# Step-by-step redesign of a nanobody against a bacterial hexapeptide-repeat transferase

The target is a bacterial transferase hexapeptide family protein from Bacteroidales, and the chain shown may be only one domain of it. Proteins of this family typically fold into a left-handed beta helix built from short repeats.

Target sequence: MGTVYEQRVRKRGCIHFLVGLFVRIPPFLKFSYSRLIARAKGATIDRSATFPIAVAKKFNRCVTIDSNVSIGHDVDFTSMLCPMHIGHHAIIGNNVSFILSTHDIDSSEWTHIQPGKGLEIEPYVWICPNSIILPNVQRIGYGAVIGAGSVVTKDIPPMTVVGGNPAKRIRDRKTVHSDICVESLLAGDLLTYIKTYMTK

The binder is a nanobody, a single antibody domain that reaches its target mainly through three loops, CDR1, CDR2 and CDR3.

Starting binder sequence: QVQLAETGGGLVQPGGARTLSCAASESGINIIAMGWYRQAPGKPRELVAEINKYGTKYYGDSLKGRFTISRDNAANTVNLQMNNLAPEDTALYYCNAIIREKGEAERYWGQGTQVTVSS

Co-folded model of the target and the binder:
Amino acid sequence: MGTVYEQRVRKRGCIHFLVGLFVRIPPFLKFSYSRLIARAKGATIDRSATFPIAVAKKFNRCVTIDSNVSIGHDVDFTSMLCPMHIGHHAIIGNNVSFILSTHDIDSSEWTHIQPGKGLEIEPYVWICPNSIILPNVQRIGYGAVIGAGSVVTKDIPPMTVVGGNPAKRIRDRKTVHSDICVESLLAGDLLTYIKTYMTK
Amino acid sequence: QVQLAETGGGLVQPGGARTLSCAASESGINIIAMGWYRQAPGKPRELVAEINKYGTKYYGDSLKGRFTISRDNAANTVNLQMNNLAPEDTALYYCNAIIREKGEAERYWGQGTQVTVSS
């Protein structure tokens, strides 16, 4: 009785559990340090969020990251002066670029522009690697999937799969399985792993 | 089983207006978004409009600002106001809801209501 993750962990024998424990210690320490850095930068970070140290150094007080969020390597945030919220269980792939402001190319001084009021990434969104999110995007809807290498130019409806440049609807997503343990994808789940094994 | 009850279809003259309404059959369900899709004969089903639980509205590309989606009081009913209807808007209009139950979110569909625009 439990999630797929919980069932898998609880079925382990003692040796398998200990191997899993040892494997999880280095990533737990690295992600714990990443979260400390992000909080020192002023961001609001759930303890189950996982992201690289180099990404954490780019955060500021505009950033809120909910539970079970995973952010990959080389994710970039241009001019992160606007509110940014990443909803629970969102997965942001490697080399995703968030371009959160732009310039008025017709102005004499190349005037800096922030056209939106921030970016809301709703829960269970998956942004595949090498995607670019443009400044006019204010919301990526619940359970949306952005295909690899896409350029997103406008808000994305819930449970919609998009792709291309500019990104267009490919199809509707049929199902979101909401009990996925995202923090386990990069073995960042040490505490959850221990708690799950010990409570059954 | 959640069921979606559509009303408001029928025959409309070009330039006319019509409101579609859709109600979910059960209270207390976790509706993430509700909206309307349509399918004309020989064409794929396309998004018309969708509104999430926070009030964010999404419209299909081909509507030219003629349609407005809203949610009524109690949150389980969605309305589609269609103005300046044209023959190309003739289609079977399906209510759709994204509902989260027991760890899964899935799309549910109504049976459809026909809107026919003819002179």

Residues are counted straight along each chain, not by an antibody numbering scheme. Every structure and every change in binding described here is computed, and no measurement has confirmed them.

In the starting model, the binder sits on a surface made mostly of target loops. From CDR1, I32 rests on target Y142. From CDR2, N52 hydrogen-bonds to E122, T56 to R139, and Y58 lies over I156, P157 and P158. CDR3 runs beside target residues 174–178, where G103 and A105 pair backbone to backbone with S178 and V176. Also in CDR3, I98 contacts P158 and M159, while R107 forms a salt bridge with D172. Framework residue D61 adds another salt bridge, to K154.

Step 1. Two swaps come together, N52K in CDR2 and I98G in CDR3. N52 hydrogen-bonds to target E122, and I98 makes nonpolar contact with P158 and M159. Introduced into the current lead, the pair produces a large predicted loss in binding to the target. The model no longer places the binder reliably, so there are no new contacts to read. Glycine has no side chain to cover P158 and M159, which may contribute, but the two swaps can't be separated. The lead stays as it was.

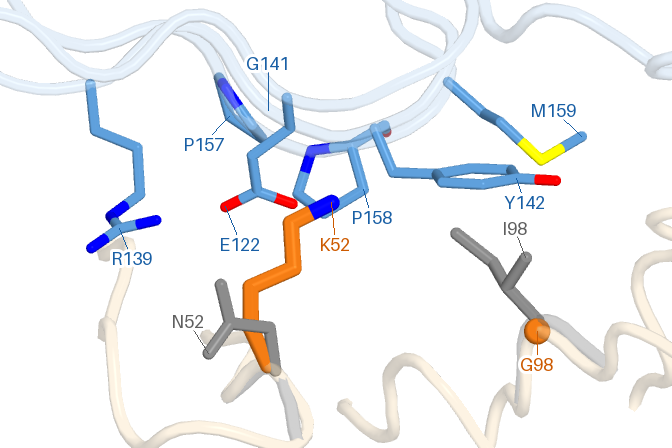
Close-up of N52K and I98G laid onto the earlier design's pose, with the old side chains gray, the new ones orange, and target residues E122, R139, G141, Y142, P157, P158 and M159 blue. Throughout, dashed lines are the polar contacts of just the one model drawn; the text counts only contacts that most of the models share.

Step 2. The swap is R107Q, near the end of CDR3. The R107 side chain hydrogen-bonds to the backbone of target P158 and M159 and forms a salt bridge with D172. Should R107Q be adopted, the target is predicted to be held far more weakly. No dependable pose comes back for the variant. Glutamine is polar but uncharged, so the likely problem is that it can't replace the charge pairing with D172. R107 is kept.

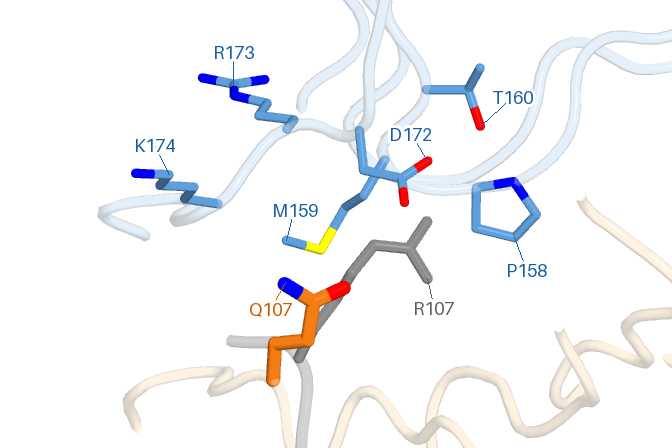
Close-up of R107Q laid onto the earlier design's pose, with target residues P158, M159, T160, D172, R173 and K174.

Step 3. The swap is Y58W in CDR2. Y58 lies against target I156, P157 and P158. The Y58W variant, set against the current lead, is predicted to be a stronger binder of the target. W58 keeps those three contacts, adds G141 and D155, and hydrogen-bonds through its side chain to the backbone of I156. Nearby, L47 now touches P157 and E50 touches P158, while R107 loses its hydrogen bond to M159. The likely reason is tryptophan's larger aromatic surface, which covers more of this proline-rich patch. W58 is carried forward.

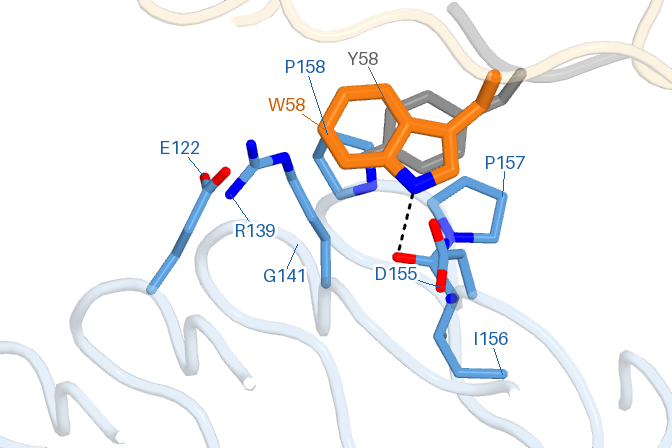
Close-up of Y58W with target residues E122, R139, G141, D155, I156, P157 and P158.

Step 4. Two swaps are made, I32P in CDR1 and T56I in CDR2. I32 rests on target Y142, and T56 hydrogen-bonds to R139. The I32P, T56I variant behaves, in prediction, as a severely compromised binder. Its placement on the target can't be trusted. Isoleucine can't make the hydrogen bond that threonine offers R139, and proline may disturb the CDR1 backbone, but nothing here shows which swap matters more. Both are dropped.

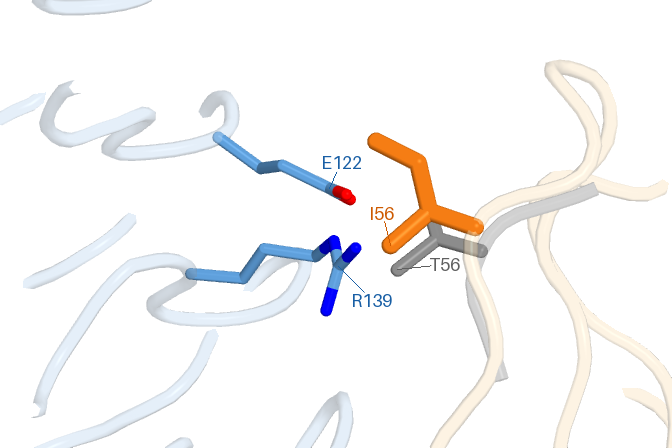
Close-up of T56I with target residues E122 and R139.

Step 5. The swaps are W58L in CDR2 and G103T in CDR3. W58 covers target G141, D155, I156, P157 and P158 and bonds to the I156 backbone. G103 makes backbone hydrogen bonds to S178. Introduced into the current lead, W58L with G103T produces a large predicted loss in binding to the target. The model finds no reliable arrangement. Leucine lacks both the aromatic ring and the hydrogen-bonding group of tryptophan, a plausible part of the loss, though G103T may share the blame. The lead is unchanged.

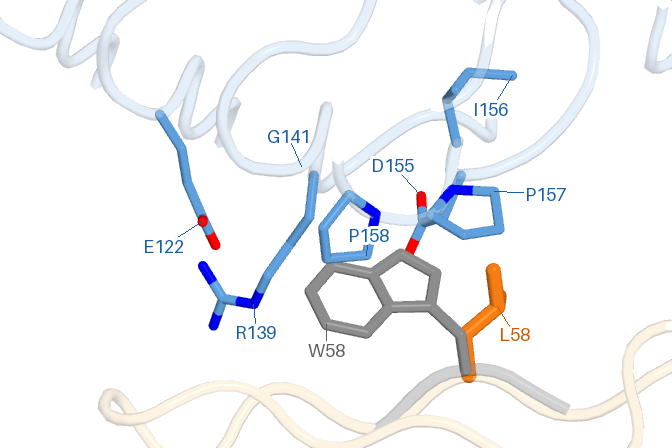
Close-up of W58L laid onto the earlier design's pose, with target residues E122, R139, G141, D155, I156, P157 and P158.

Step 6. The swap is I98W in CDR3, made alone. I98 sits against target P158 and M159. Should I98W be adopted, the target is predicted to be held far more weakly. Again the pose is unreliable, so the contacts of W98 are unknown. Size is the likely reason: tryptophan is much bulkier than isoleucine, and this spot may not have the room. I98 remains.

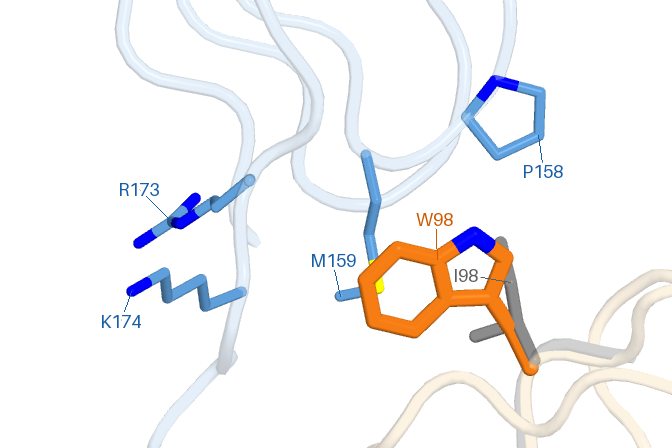
Close-up of I98W laid onto the earlier design's pose, with target residues P158, M159, R173 and K174.

Step 7. Three swaps arrive together: E50V in CDR2, and I98Y and R100F in CDR3. E50 touches target P158, I98 contacts P158 and M159, and R100 only grazes Y124, Y142 and S178. The triple variant, set against the current lead, is predicted to be a far weaker binder of the target. No trustworthy pose is available. Tyrosine at 98 is another large aromatic, so crowding is again a reasonable suspicion, but the other two swaps can't be cleared. None is kept.

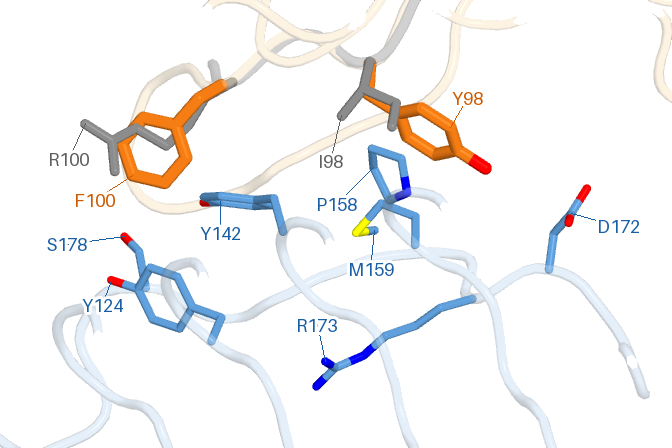
Close-up of I98Y and R100F with target residues Y124, Y142, P158, M159, D172, R173 and S178.

Step 8. The swaps are T56G in CDR2 and E106R in CDR3. T56 hydrogen-bonds to target R139, and E106 hydrogen-bonds to T175 and rests on it. The T56G, E106R variant behaves, in prediction, as a greatly improved binder. G56 has only slight contact with E122 and R139, R106 keeps a hydrogen bond to T175, and R107 makes less contact with D172. The listed contacts don't explain so large a gain, and the two swaps are never tested apart. Both G56 and R106 join the current lead.

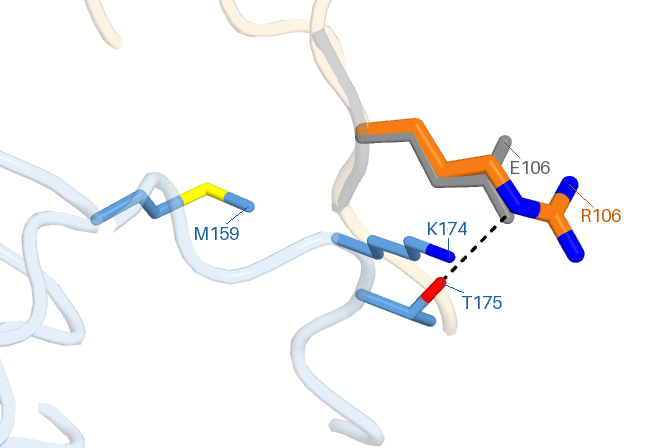
Close-up of E106R with target residues M159, K174 and T175.

Step 9. Three swaps are tried: Y54S in CDR2, and G103L and E104D in CDR3. Y54 touches target E122, P123 and Y142 and hydrogen-bonds to R139 through its own backbone. G103 pairs with the S178 backbone, and E104 contacts T175 and H177. Introduced into the current lead, the trio produces no net change in predicted binding to the target. S54 has no lasting contact, L103 keeps the pairing with S178, and D104 still reaches T175 and H177. Keeping the acid at 104 may help preserve that contact. The lead stays as it was.

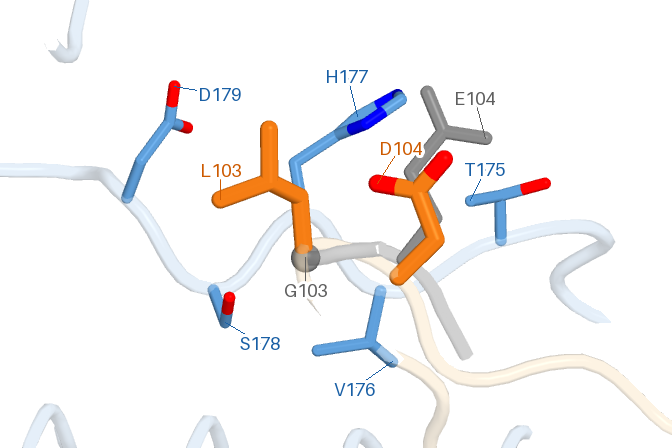
Close-up of E104D and G103L with target residues T175, V176, H177, S178 and D179.

Step 10. The swap is E104I in CDR3, made alone. E104 rests on target T175 and H177. Should E104I be adopted, the target is predicted to be held about equally tightly. I104 touches the same two residues. Elsewhere R107 regains its salt bridge with D172, while R100 loses its contacts with S178. The position seems to depend little on charge, since a nonpolar side chain covers the same ground. The swap isn't carried forward here.

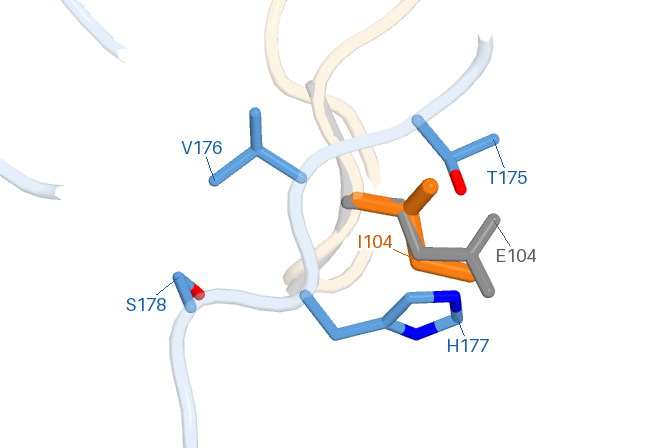
Close-up of E104I with target residues T175, V176, H177 and S178.

Step 11. The swaps are G55E in CDR2 and A105L in CDR3. G55 has only marginal contact with target R139. A105 touches Y142 and pairs backbone to backbone with V176. The G55E, A105L variant, set against the current lead, is predicted to be a far weaker binder of the target. The model gives no dependable pose. Leucine is larger than alanine and may crowd the close approach to Y142, but G55E could equally be responsible. Neither swap is kept.

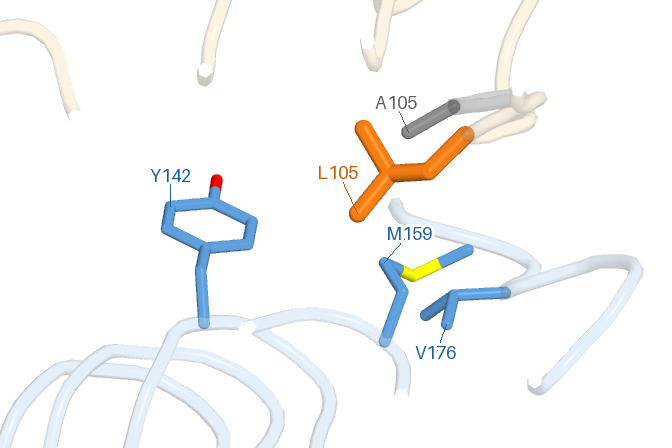
Close-up of A105L with target residues Y142, M159 and V176.

Step 12. The swap is W58Y, which restores the original residue in CDR2. W58 now covers target R139, G141, D155, I156, P157 and P158 and bonds to the I156 backbone. The W58Y variant behaves, in prediction, as a compromised binder. Y58 touches the same six residues and gains a hydrogen bond to E122, but loses the one to I156. The smaller ring probably fills the patch less well, and the new bond doesn't make up for it. W58 stays.

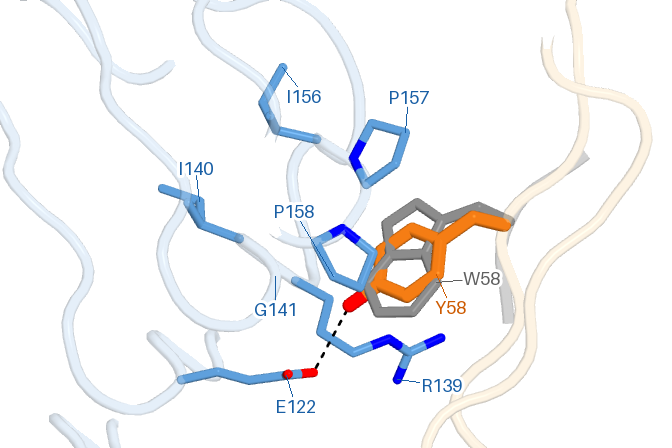
Close-up of W58Y with target residues E122, R139, I140, G141, I156, P157 and P158.

Step 13. The swap is G103L in CDR3, on its own. G103 pairs backbone to backbone with target S178. Introduced into the current lead, G103L produces no net change in predicted binding to the target. L103 keeps that pairing and adds a backbone hydrogen bond to the same residue, while R100 loses contact with S178 and E104 with H177. Because the backbone does the bonding here, a larger side chain may matter little. G103 is retained.

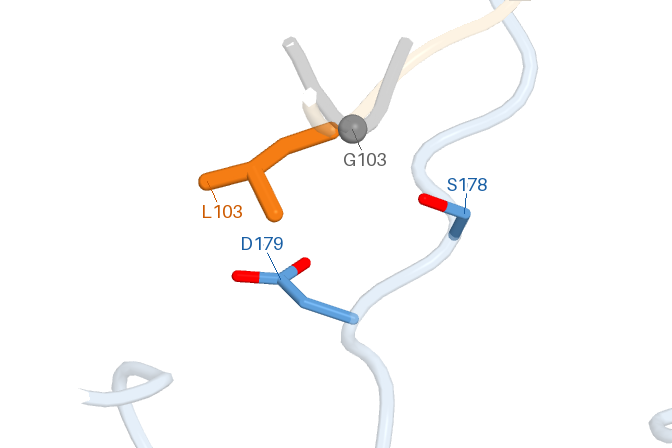
Close-up of G103L with target residues S178 and D179.

Step 14. Neighboring CDR2 residues change together, G55I and G56D. G55 barely reaches target R139, and G56 has slight contact with E122 and R139. Should G55I and G56D be adopted, the target is predicted to be held far more weakly. D56 does form a salt bridge with R139, but it also brings a negative charge close to the negative E122, and I55 finds no steady partner. That repulsion may offset the salt bridge, though the contacts alone don't account for so large a loss. Both glycines stay.

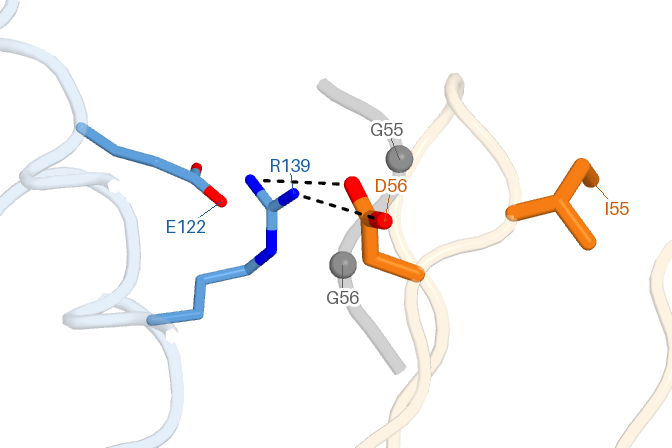
Close-up of G56D and G55I with target residues E122 and R139.

Step 15. The swaps are G55R in CDR2 and R107Y in CDR3. G55 barely meets target R139, and the R107 side chain hydrogen-bonds to the backbone of P158. The G55R, R107Y variant, set against the current lead, is predicted to be a far weaker binder of the target. Its pose can't be relied on. Tyrosine lacks the positive charge that suits D172, and R55 would bring a second positive charge near R139. Either could contribute, and the lead is unchanged.

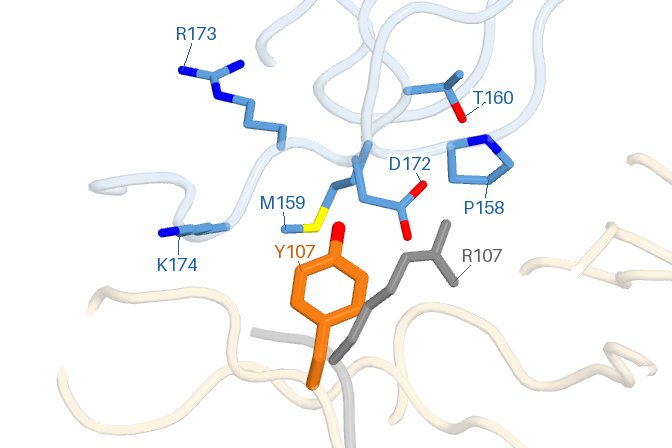
Close-up of R107Y laid onto the earlier design's pose, with target residues P158, M159, T160, D172, R173 and K174.

Step 16. Three swaps come together: Y54K in CDR2, and R100L and E104I in CDR3. Y54 touches target E122, P123 and Y142 and bonds to R139 through its backbone. R100 hydrogen-bonds to S178, and E104 rests on T175 and H177. The triple variant behaves, in prediction, as an improved binder. K54 holds no steady contact, L100 only brushes S178, and I104 still covers T175 and H177. Contacts are lost overall, so they don't explain the gain. E104I alone is neutral in step 10, which leaves the other swaps, or the combination, as candidates. All three are carried forward.

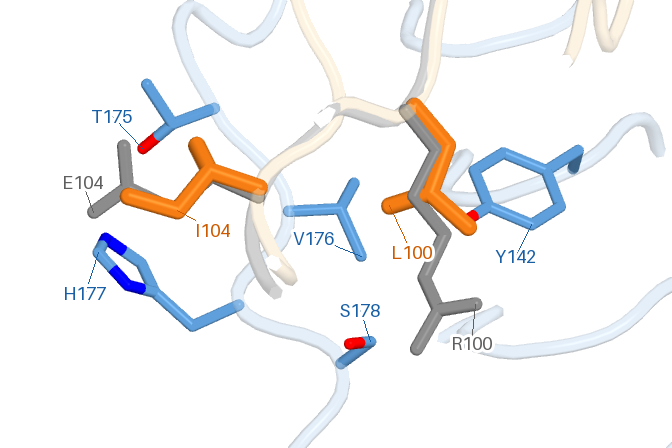
Close-up of E104I and R100L with target residues Y142, T175, V176, H177 and S178.

Step 17. The swaps are W58Y in CDR2 and A105Q in CDR3. W58 spans target E122, R139, G141, D155, I156, P157 and P158, and A105 touches Y142 and pairs with the V176 backbone. Introduced into the current lead, W58Y with A105Q produces a large predicted loss in binding to the target. No reliable pose emerges. W58Y alone costs less in step 12, so A105Q may add to the damage, perhaps because glutamine is bulkier than alanine. The lead keeps W58 and A105.

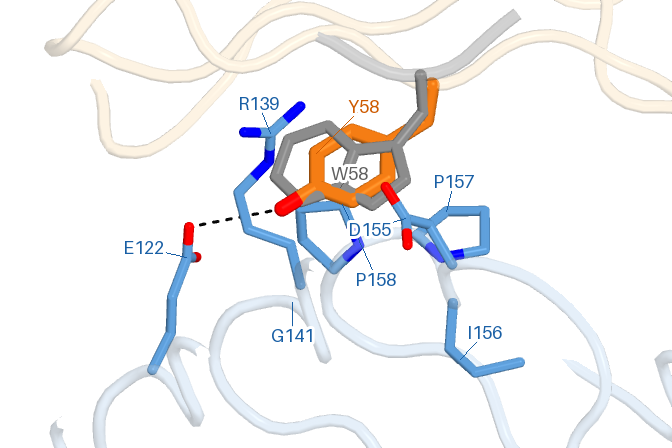
Close-up of W58Y with target residues E122, R139, G141, D155, I156, P157 and P158.

Step 18. Three swaps are made: I32P in CDR1, W58S in CDR2 and R107E in CDR3. I32 rests on target Y142, W58 covers the proline-rich patch, and R107 forms a salt bridge with D172. Should all three be adopted, the target is predicted to be held far more weakly. The binder moves to a different site, where P32 touches V19, S58 touches I15 and E107 pairs with R12. Glutamate's negative charge would repel D172, which may help drive the binder away, but the shares can't be separated. None is kept.

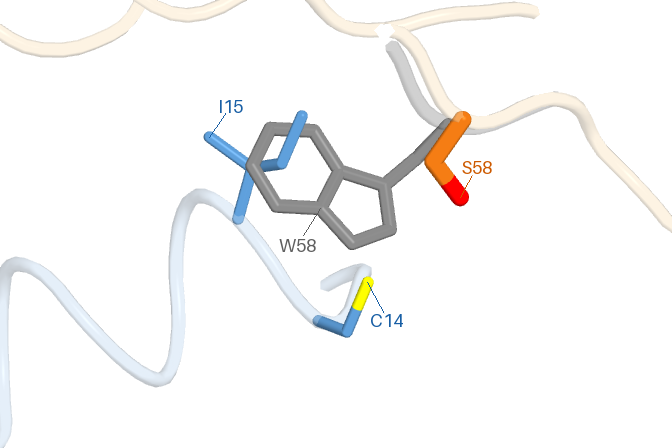
Close-up of W58S, with the old binder laid onto the new pose and target residues C14 and I15.

The best design overall is therefore the one from step 16. It differs from the start by Y54K, T56G, Y58W, R100L, E104I and E106R, and is predicted to bind far better than the starting design.

Final binder sequence: QVQLAETGGGLVQPGGARTLSCAASESGINIIAMGWYRQAPGKPRELVAEINKKGGKWYGDSLKGRFTISRDNAANTVNLQMNNLAPEDTALYYCNAIILEKGIARRYWGQGTQVTVSS

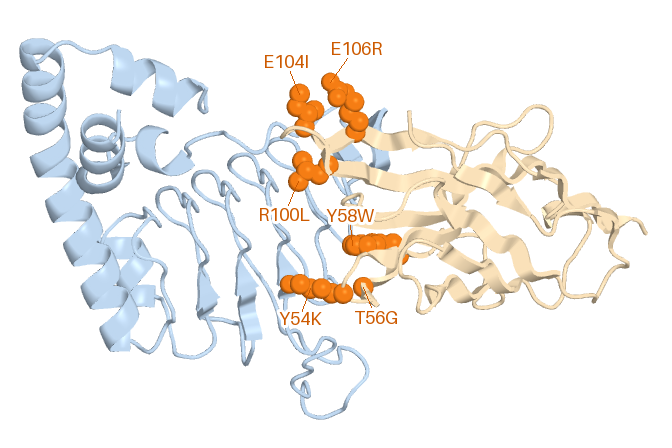
The whole final complex, with the target pale blue, the binder pale orange, and the side chains that differ from the start shown as orange spheres.

What this target wants, as far as the predictions favor anything, is a large aromatic anchor at CDR2 position 58. Tryptophan does best over I156, P157 and P158; tyrosine is weaker, and leucine and serine appear only in failed combinations. In CDR3, the predictions favor a medium-sized aliphatic residue at 98, against P158 and M159. Tryptophan alone fails there, and glycine and tyrosine fail in company. Position 107 favors arginine, whose positive charge suits D172. Glutamine fails alone, and tyrosine and glutamate fail alongside other swaps.

Along target residues 175–178, backbone pairing from G103 and A105 carries much of the contact. Position 103 accepts leucine, while 105 is best left small, since leucine and glutamine appear only in failed combinations. Position 104 is tolerant: glutamate and isoleucine are predicted to be about equal.

Other advice is less certain. Glycine at 55 and 56 looks safest near E122 and R139, and I32 is best left alone, but the swaps there were always made in company. The gains that came with G56 and R106, and later with K54 and L100, belong to their combinations. The changes to avoid are a shrunken residue at 58, a bulky aromatic at 98, and loss of the positive charge at 107.